# Stepwise edits to a minibinder against a thioredoxin domain-containing protein

The target is a thioredoxin domain-containing protein from Gemmatimonadota.

Target sequence: MKLPRIGSEAFQRGLVRTGTAVWLVAGIALLAATVRTQWPIPSAAASTAKTSPPARSKAEAARPVYEPSGSIESGDEIVLVFIGASFCNAHNVPGFPDVVESAKLRVREHAQARGMRFRAVGVALDWRAADGLAFLARFGEFDEVASGGNWISDGATKYIWRDIPGEANVPQLLVLRRNVHKGEAIRVGEDQVVKRILGTGDVEKWVAAGATL

Starting binder sequence: GKLTKEEGREKANKIMYTLKELIREFDQSAQDEEAAKKAFKEFDEKVPDAEEELKKTFRKAILALKEGDEDKFNELVFELMEQVKEISQKGSQ

Backbone model:
């Protein structure tokens, strides 16, 4: 059976779409103009009369020392990586965000049962970082995110192409196990792939079966 | 000929970094014919040993971005990364 093909006619003649002459010009101008004109200038906040020069030495002495919100501890982690993109219609299946949330819950439970920490990572392959962040927001909270750069992004390089090689498809869930050792320096062992689940249907089936590791 | 595993990995990394840089620069430019020609020239200069098919795919990706064809751009970036992956594996071509 043939796989569903994307662009089997290669760059289909659809480059020349109805209304292309007008829409293409408007579209290109919007891309260039959005960089130029998207900033609301908060002039009201900037124009308040409280612009006394800062007392540099006193302000510096009063600054709180940065303290990281979390601590790094030795031990094993289970990492659930969600990889997707707003341009893929497979993510638009009704209820799919709830399935991903359920995956986080169940994998966290599996990690806890093993005495391991759990971490959720969101990776969006949208070209623009803001679009990817908006997309990931549909899928609940993540401990870490990577967004922007499309298939050539740092996230895709890490989780698909080079560092943790696997089949390039979205959506996917990737379950990793790693060891963190906190000694003189923090060392993270190599990521071990526990599972890689490709496509909306297989993710749904896996979660319905209890997201087993 | 054939590249060593290490040479293939280094070539793939160089191509990948160059693609990232030049596509981003084009996206942030006026995206006109002059900017596209500049991107094509810079790629040829920075990676003269890139495979002809990869160079063609890169040019198509820039043109798709210039035309605002997001679907085609996404497909072409995917194809670029498949070609980069092939270069990195065991020094394959």

All structures and outcomes described here are computed predictions, and none has been measured.

## 1. E67F/F73Y/F78Y

The starting binder is the first incumbent. Its Glu67, in helix 3, has no stable target contact. In helix 4, Phe73 rests against target Trp127, and Phe78 against target Trp151, Trp161 and Ala168.

The edits are predicted to destabilize the complex greatly and are dropped. Both tyrosines keep the old partners, and Tyr78 adds target Leu3, but the binder shifts and loses contacts with target Phe87, Asn150 and Ile152. The added hydroxyls may fit poorly, although no edit can be singled out.

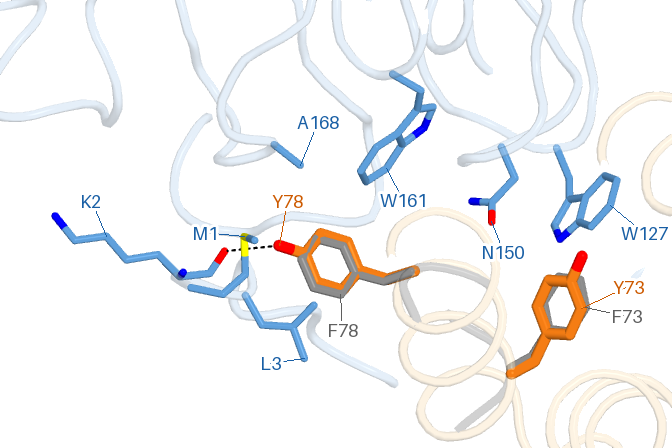
F78Y and F73Y near target Trp127, Trp161 and Ala168, with old side chains gray, new ones orange and target residues blue. These views use one predicted model apiece and draw its polar contacts as dashes; the discussion ignores those that don't recur across predictions.

## 2. K20M/N74E/E75K

Binder Lys20, in helix 1, lies against target Ile152, hydrogen-bonds to its backbone and forms a salt bridge with target Asp154. In helix 4, Asn74 touches target Phe87 and hydrogen-bonds to target Asn150, while Glu75 has no regular partner.

By the model, this variant is far less likely to bind, and it is discarded. It cannot be placed reliably on the target. Methionine cannot form the salt bridge, and glutamate puts a charge beside an aromatic ring; either could contribute.

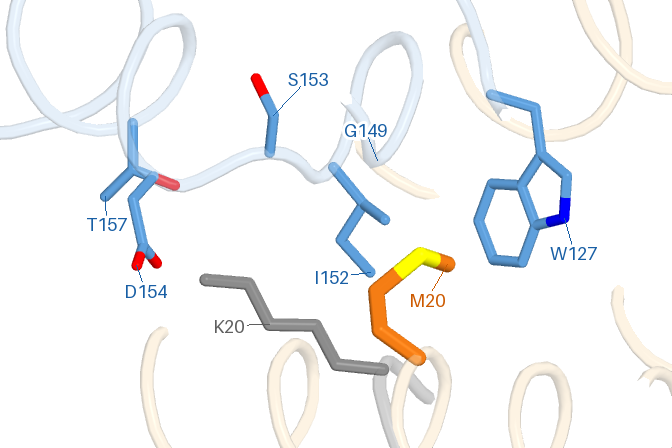
K20M near target Ile152 and Asp154.

## 3. M16F/D27E/E75D

In binder helix 1, Met16 contacts target Ile152 and Thr157. Asp27 lies against target Trp127, hydrogen-bonds to it and forms a salt bridge with target Arg128. Binder Glu75 is unengaged.

Computed binding goes down sharply, so the incumbent stays. Phe16 keeps the methionine's partners and Glu27 still holds the tryptophan, but the binder moves and the salt bridge disappears. That loss or the bulkier ring at position 16 may be responsible.

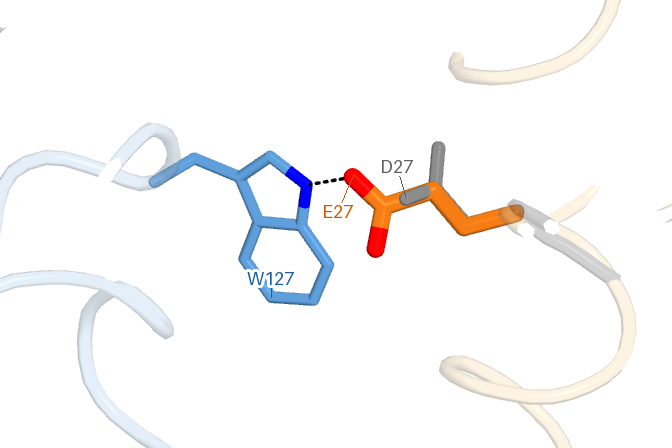
D27E beside target Trp127.

## 4. K72L/F73M/N74I

These edits are adjacent in binder helix 4. Lys72 makes no lasting contact, Phe73 meets target Trp127, and Asn74 engages target Phe87 and Asn150.

Predicted binding is much weaker, and the edits are rejected. No dependable binding geometry emerges. Isoleucine cannot make the asparagine's hydrogen bond and methionine lacks an aromatic face, so the added hydrophobicity probably fails to replace specific interactions.

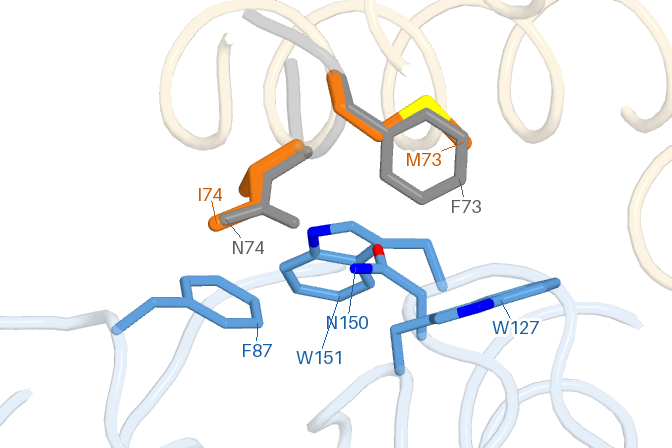
N74I and F73M near target Phe87, Trp127 and Asn150.

## 5. F78H

This edit changes only binder Phe78, the helix 4 ring that meets target Trp151, Trp161 and Ala168.

Computed binding is essentially unchanged, and the incumbent keeps phenylalanine. In a shifted arrangement, His78 stays against target Trp151, loses Trp161 and hydrogen-bonds to the backbone of Ala168. The polar bond plausibly offsets the lost nonpolar contact.

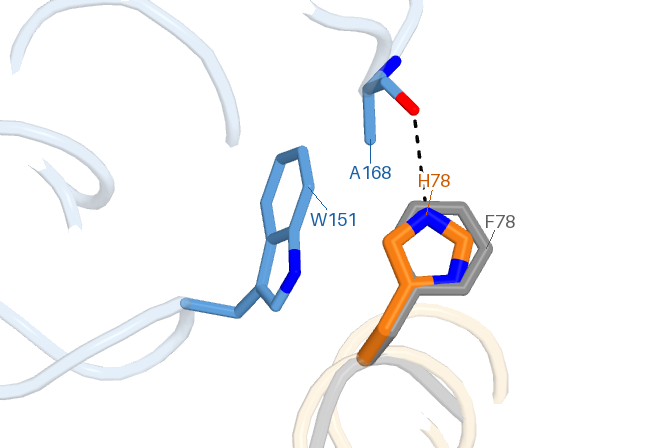
F78H beside target Trp151 and Ala168.

## 6. R9K/D71E/E82M

Binder Arg9, in helix 1, and Asp71, in helix 4, have no persistent target contacts. Glu82, also in helix 4, lies against target Trp161.

The variant is predicted to bind more tightly and becomes the incumbent with all three edits. The binder repositions, with Met82 against the same tryptophan and Lys9 and Glu71 still unengaged. Methionine probably suits the indole face better than a carboxylate does, though its effect is not isolated.

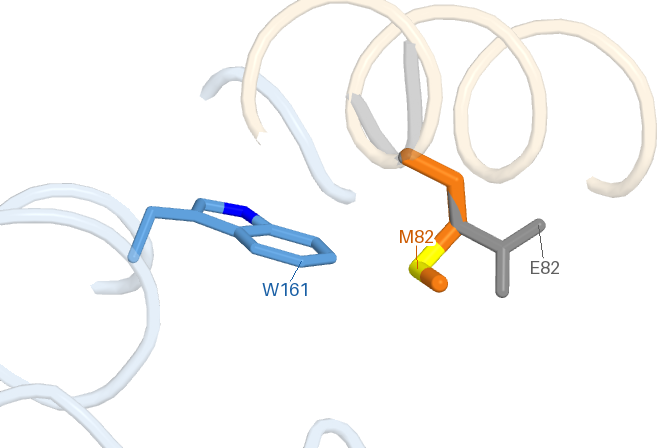
E82M beside target Trp161.

## 7. L65Y/V77T/M81R

Binder Leu65, in helix 3, only grazes target Arg128. In helix 4, Val77 contacts target Asn150, Trp151 and Ile152, and Met81 sits among target Trp151, Ile152 and Trp161.

Predicted binding is far weaker, and none of the edits is kept. Tyr65 reaches target Trp127 and Thr77 hydrogen-bonds to target Asn150, but neither Thr77 nor Arg81 touches target Trp151. As the binder shifts, its Asp27 loses target Trp127 and its Leu19 loses target Ile152. A charge in the nonpolar site at position 81 is one likely cost.

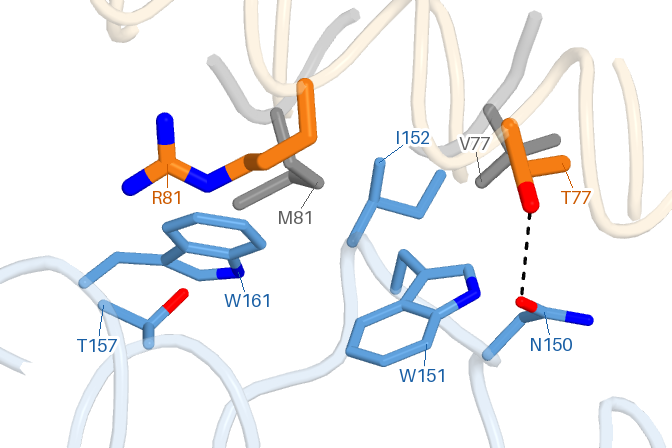
M81R and V77T near target Asn150, Trp151, Ile152 and Trp161.

## 8. D27Q/F78Y/K85R

Binder Asp27 engages target Trp127 and Arg128. In this incumbent, Phe78 contacts target Trp151 and Ala168, and Lys85, farther along helix 4, rests on target Trp161.

The set is predicted to destabilize the complex and is not retained. Tyr78 gains a hydrogen bond to the target backbone at Ala168, and Arg85 bonds to it at Ile160 and Gly166. However, Gln27 loses both its hydrogen bond and its salt bridge, and contacts with target Phe87 and Asn150 lapse. These losses appear to outweigh the gains.

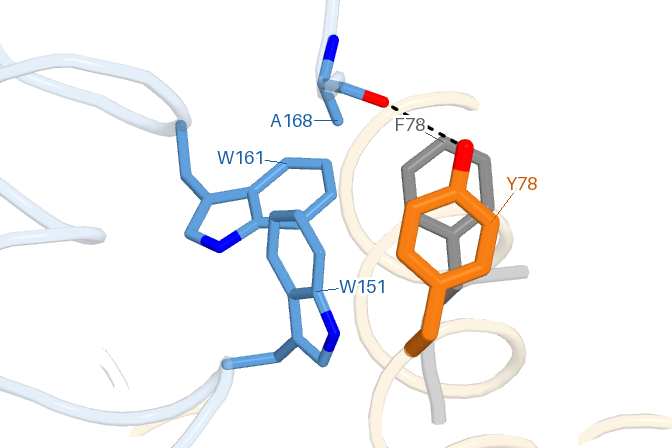
F78Y near target Trp151, Trp161 and Ala168.

## 9. F78H

Histidine again replaces binder Phe78, this time in the incumbent carrying Met82, where the ring touches target Trp151 and Ala168.

The variant is about as likely to bind as the incumbent, by the model, and is not adopted. His78 keeps both partners and again hydrogen-bonds to the target backbone at Ala168. The site seems to tolerate a smaller, polar ring without benefiting from it.

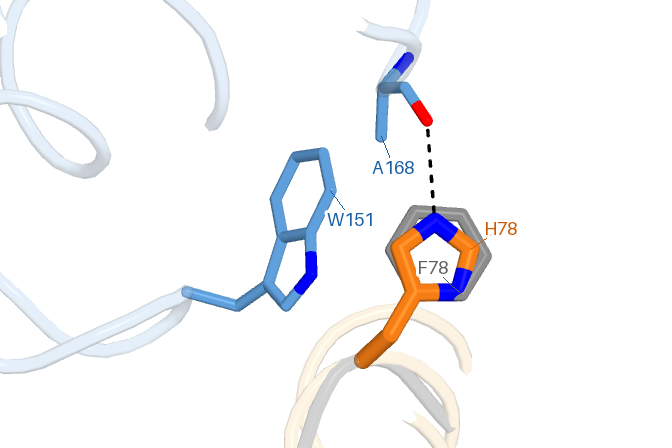
F78H next to target Trp151 and Ala168.

## 10. R24F/V84I/S92N

Binder Arg24, in helix 1, brushes target Trp127. Neither Val84 in helix 4 nor Ser92 in the terminal loop has a stable partner.

Predicted binding stays about level, and the incumbent stands. Although the binder shifts, Phe24 only skims the tryptophan, and Ile84 and Asn92 remain unengaged. The lack of substantial new contact probably explains the result.

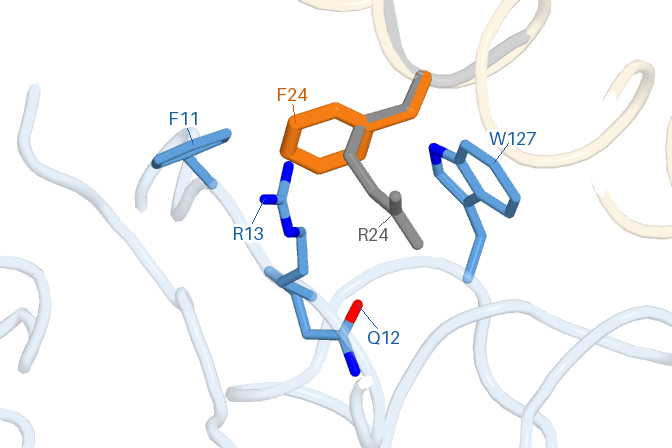
R24F with target Trp127 and Phe11.

## 11. L19V/Q28K/M81V

In binder helix 1, Leu19 touches target Ile152 and Gln28 has no regular contact. Binder Met81 spans target Trp151, Ile152 and Trp161.

Computed binding drops steeply, and the variant is set aside. Val81 keeps the tryptophans, but neither new valine reaches target Ile152, and Lys28 finds no partner. Shortening both side chains likely leaves that isoleucine poorly covered; β-branched valine is also less favorable in helices.

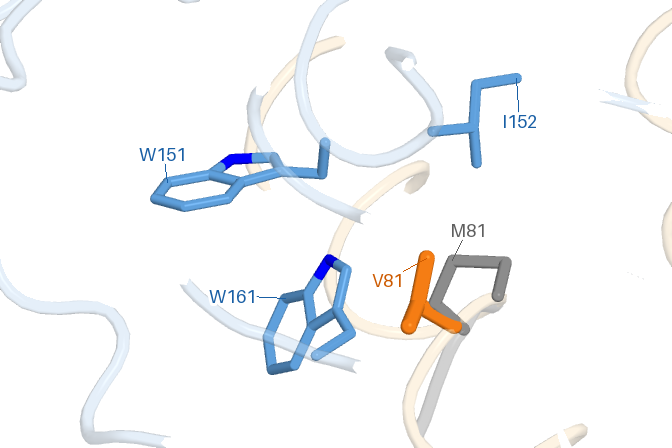
M81V near target Trp151, Ile152 and Trp161.

## 12. K20L/I23Y/M81V

Binder Lys20 contacts target Ile152 and pairs with target Asp154. One helical turn away, Ile23 lies against target Trp127. Met81 contacts target Trp151, Ile152 and Trp161.

The variant is predicted to bind much more weakly and is dropped. The model finds no convincing placement for it. Removal of the salt bridge, crowding by tyrosine and the shorter reach of valine are all possible causes.

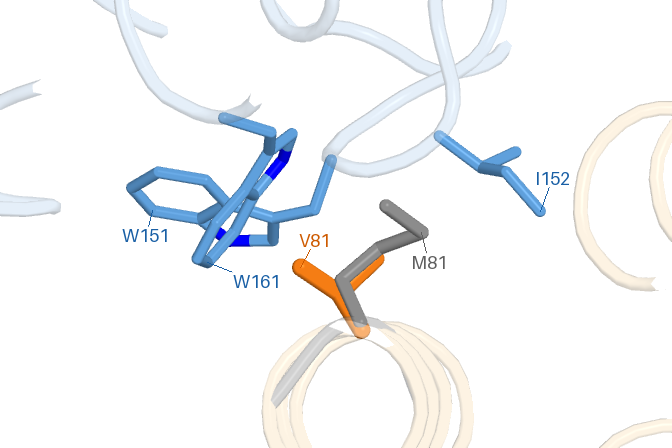
M81V with target Trp151, Ile152 and Trp161.

## 13. M81Y

Here binder Met81, between target Trp151, Ile152 and Trp161, is changed alone.

Computed binding goes down, so methionine stays. Tyr81 touches both tryptophans and target Ala168 but leaves Ile152. The displaced binder also loses packing from Leu19 to target Ile152, Asp27 to target Trp127 and Val77 to target Trp151. Taken with the arginine and valine variants, this suggests that the site prefers a long, flexible, nonpolar side chain.

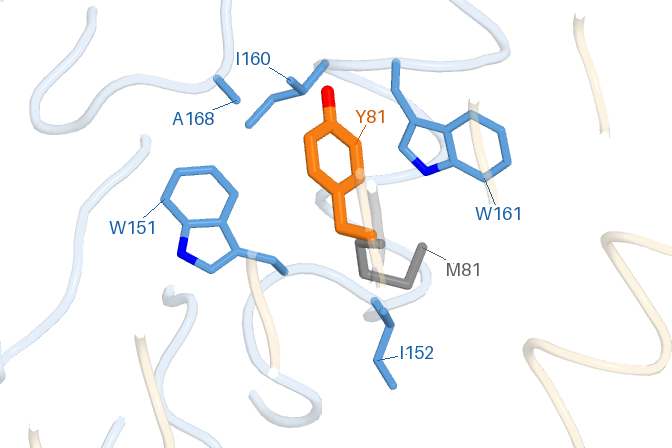
M81Y among target Trp151, Ile152, Trp161 and Ala168.

## 14. K20E/D27E/F78L

Binder Lys20 and Asp27 form salt bridges with target Asp154 and Arg128, respectively, and binder Phe78 contacts target Trp151 and Ala168.

The model rates this variant less likely to bind, and the incumbent is unchanged. Glu20 abandons target Asp154 for target Lys50, and Leu78 trades target Ala168 for Trp161. Binder Arg24 gains target Trp127, while Leu19 loses target Ile152. Glu27 keeps all of the aspartate's interactions this time, so the charge reversal near Asp154 and the missing ring at position 78 are likelier causes.

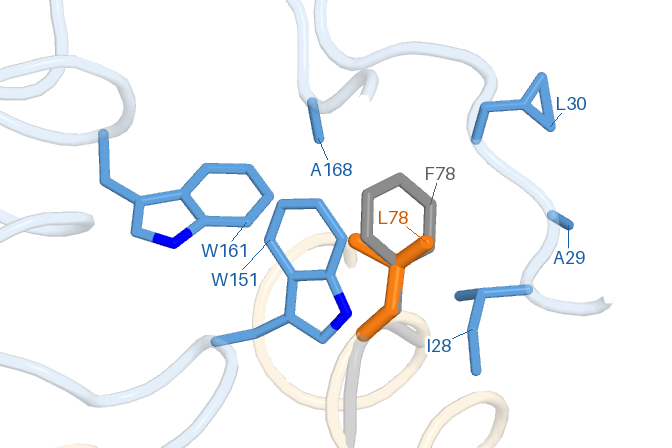
F78L near target Trp151, Trp161 and Ala168.

## 15. K85R

Binder Lys85, which rests on target Trp161, is replaced without the accompanying edits of step 8.

The edit is predicted to stabilize the complex and enters the incumbent. Arg85 keeps the tryptophan contact and hydrogen-bonds to the target backbone at Ile160 and Gly166. Its broad guanidinium group can presumably bridge carbonyls that lysine does not. The decline in step 8 therefore probably arises from D27Q, F78Y or both.

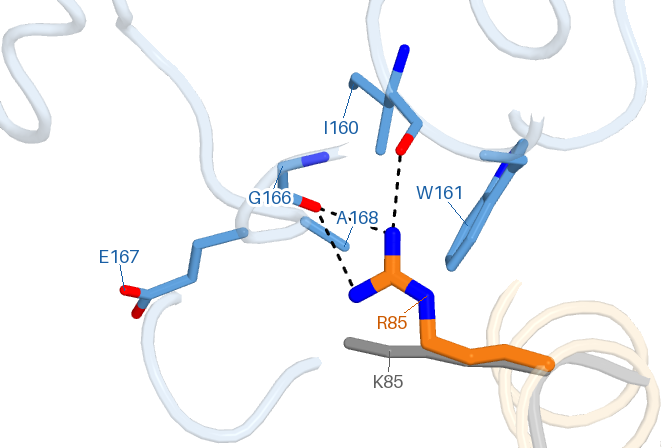
K85R near target Ile160, Trp161 and Gly166.

## 16. R24F/V77T/Q89E

In the incumbent carrying Arg85, binder Arg24 and Gln89, the latter late in helix 4, have no stable target contacts. Binder Val77 touches target Asn150, Trp151 and Ile152.

Predicted binding is stronger, and all three edits are carried forward. With the binder repositioned, Phe24 lies against target Trp127 and Gly149, and Ile23 gains target Ile152. Thr77 gives up target Trp151 but keeps its other partners and hydrogen-bonds to Asn150; Glu89 stays unengaged. The new packing and hydrogen bond may both help. However, R24F and V77T appear without a net gain in steps 10 and 7, so any benefit may depend on context.

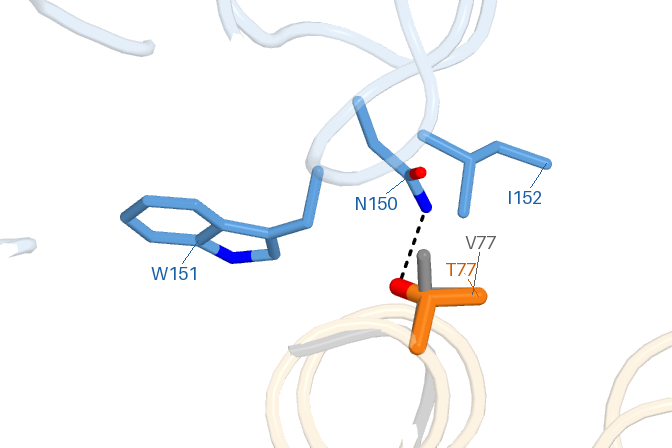
V77T beside target Asn150, Trp151 and Ile152.

## The best design and what the target favors

The last incumbent, R9K/R24F/D71E/V77T/E82M/K85R/Q89E, is the best design overall. Its interface is modelled with confidence, and it is predicted to bind far more tightly than the starting binder.

Final binder sequence: GKLTKEEGKEKANKIMYTLKELIFEFDQSAQDEEAAKKAFKEFDEKVPDAEEELKKTFRKAILALKEGDEEKFNELTFELMMQVREISEKGSQ

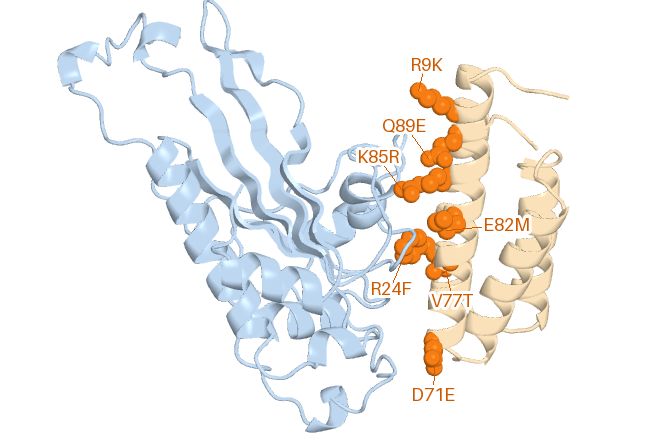
The final complex, with the target pale blue, the binder pale orange and side chains that differ from the start shown as orange spheres.

The predictions favor nonpolar cover for the target's Trp127, Trp151, Ile152 and Trp161, bordered by specific polar interactions. On binder helix 4, they favor flexible methionine at 81, against target Ile152 and Trp161, and arginine at 85, reaching the target backbone. Single edits support both choices, and they also show that phenylalanine and histidine serve about equally at 78. Less directly, the predictions support Met82 on target Trp161, Phe73 on target Trp127, and the small polar Asn74 and Thr77 bonded to target Asn150.

On binder helix 1, the favored pattern is Met16 against target Thr157, a positive residue at 20 for target Asp154, hydrophobic Ile23 and Phe24 against target Trp127, and aspartate at 27 for target Trp127 and Arg128.

The predictions argue against a short, charged or bulky aromatic residue at binder position 81. They also disfavor removing the charge at 20 or 27, replacing Asn74, and putting tyrosine at 78, although those edits are tested only in combinations. A new contact is not enough in itself, since several variants gain one while losing others elsewhere and are predicted to bind more weakly.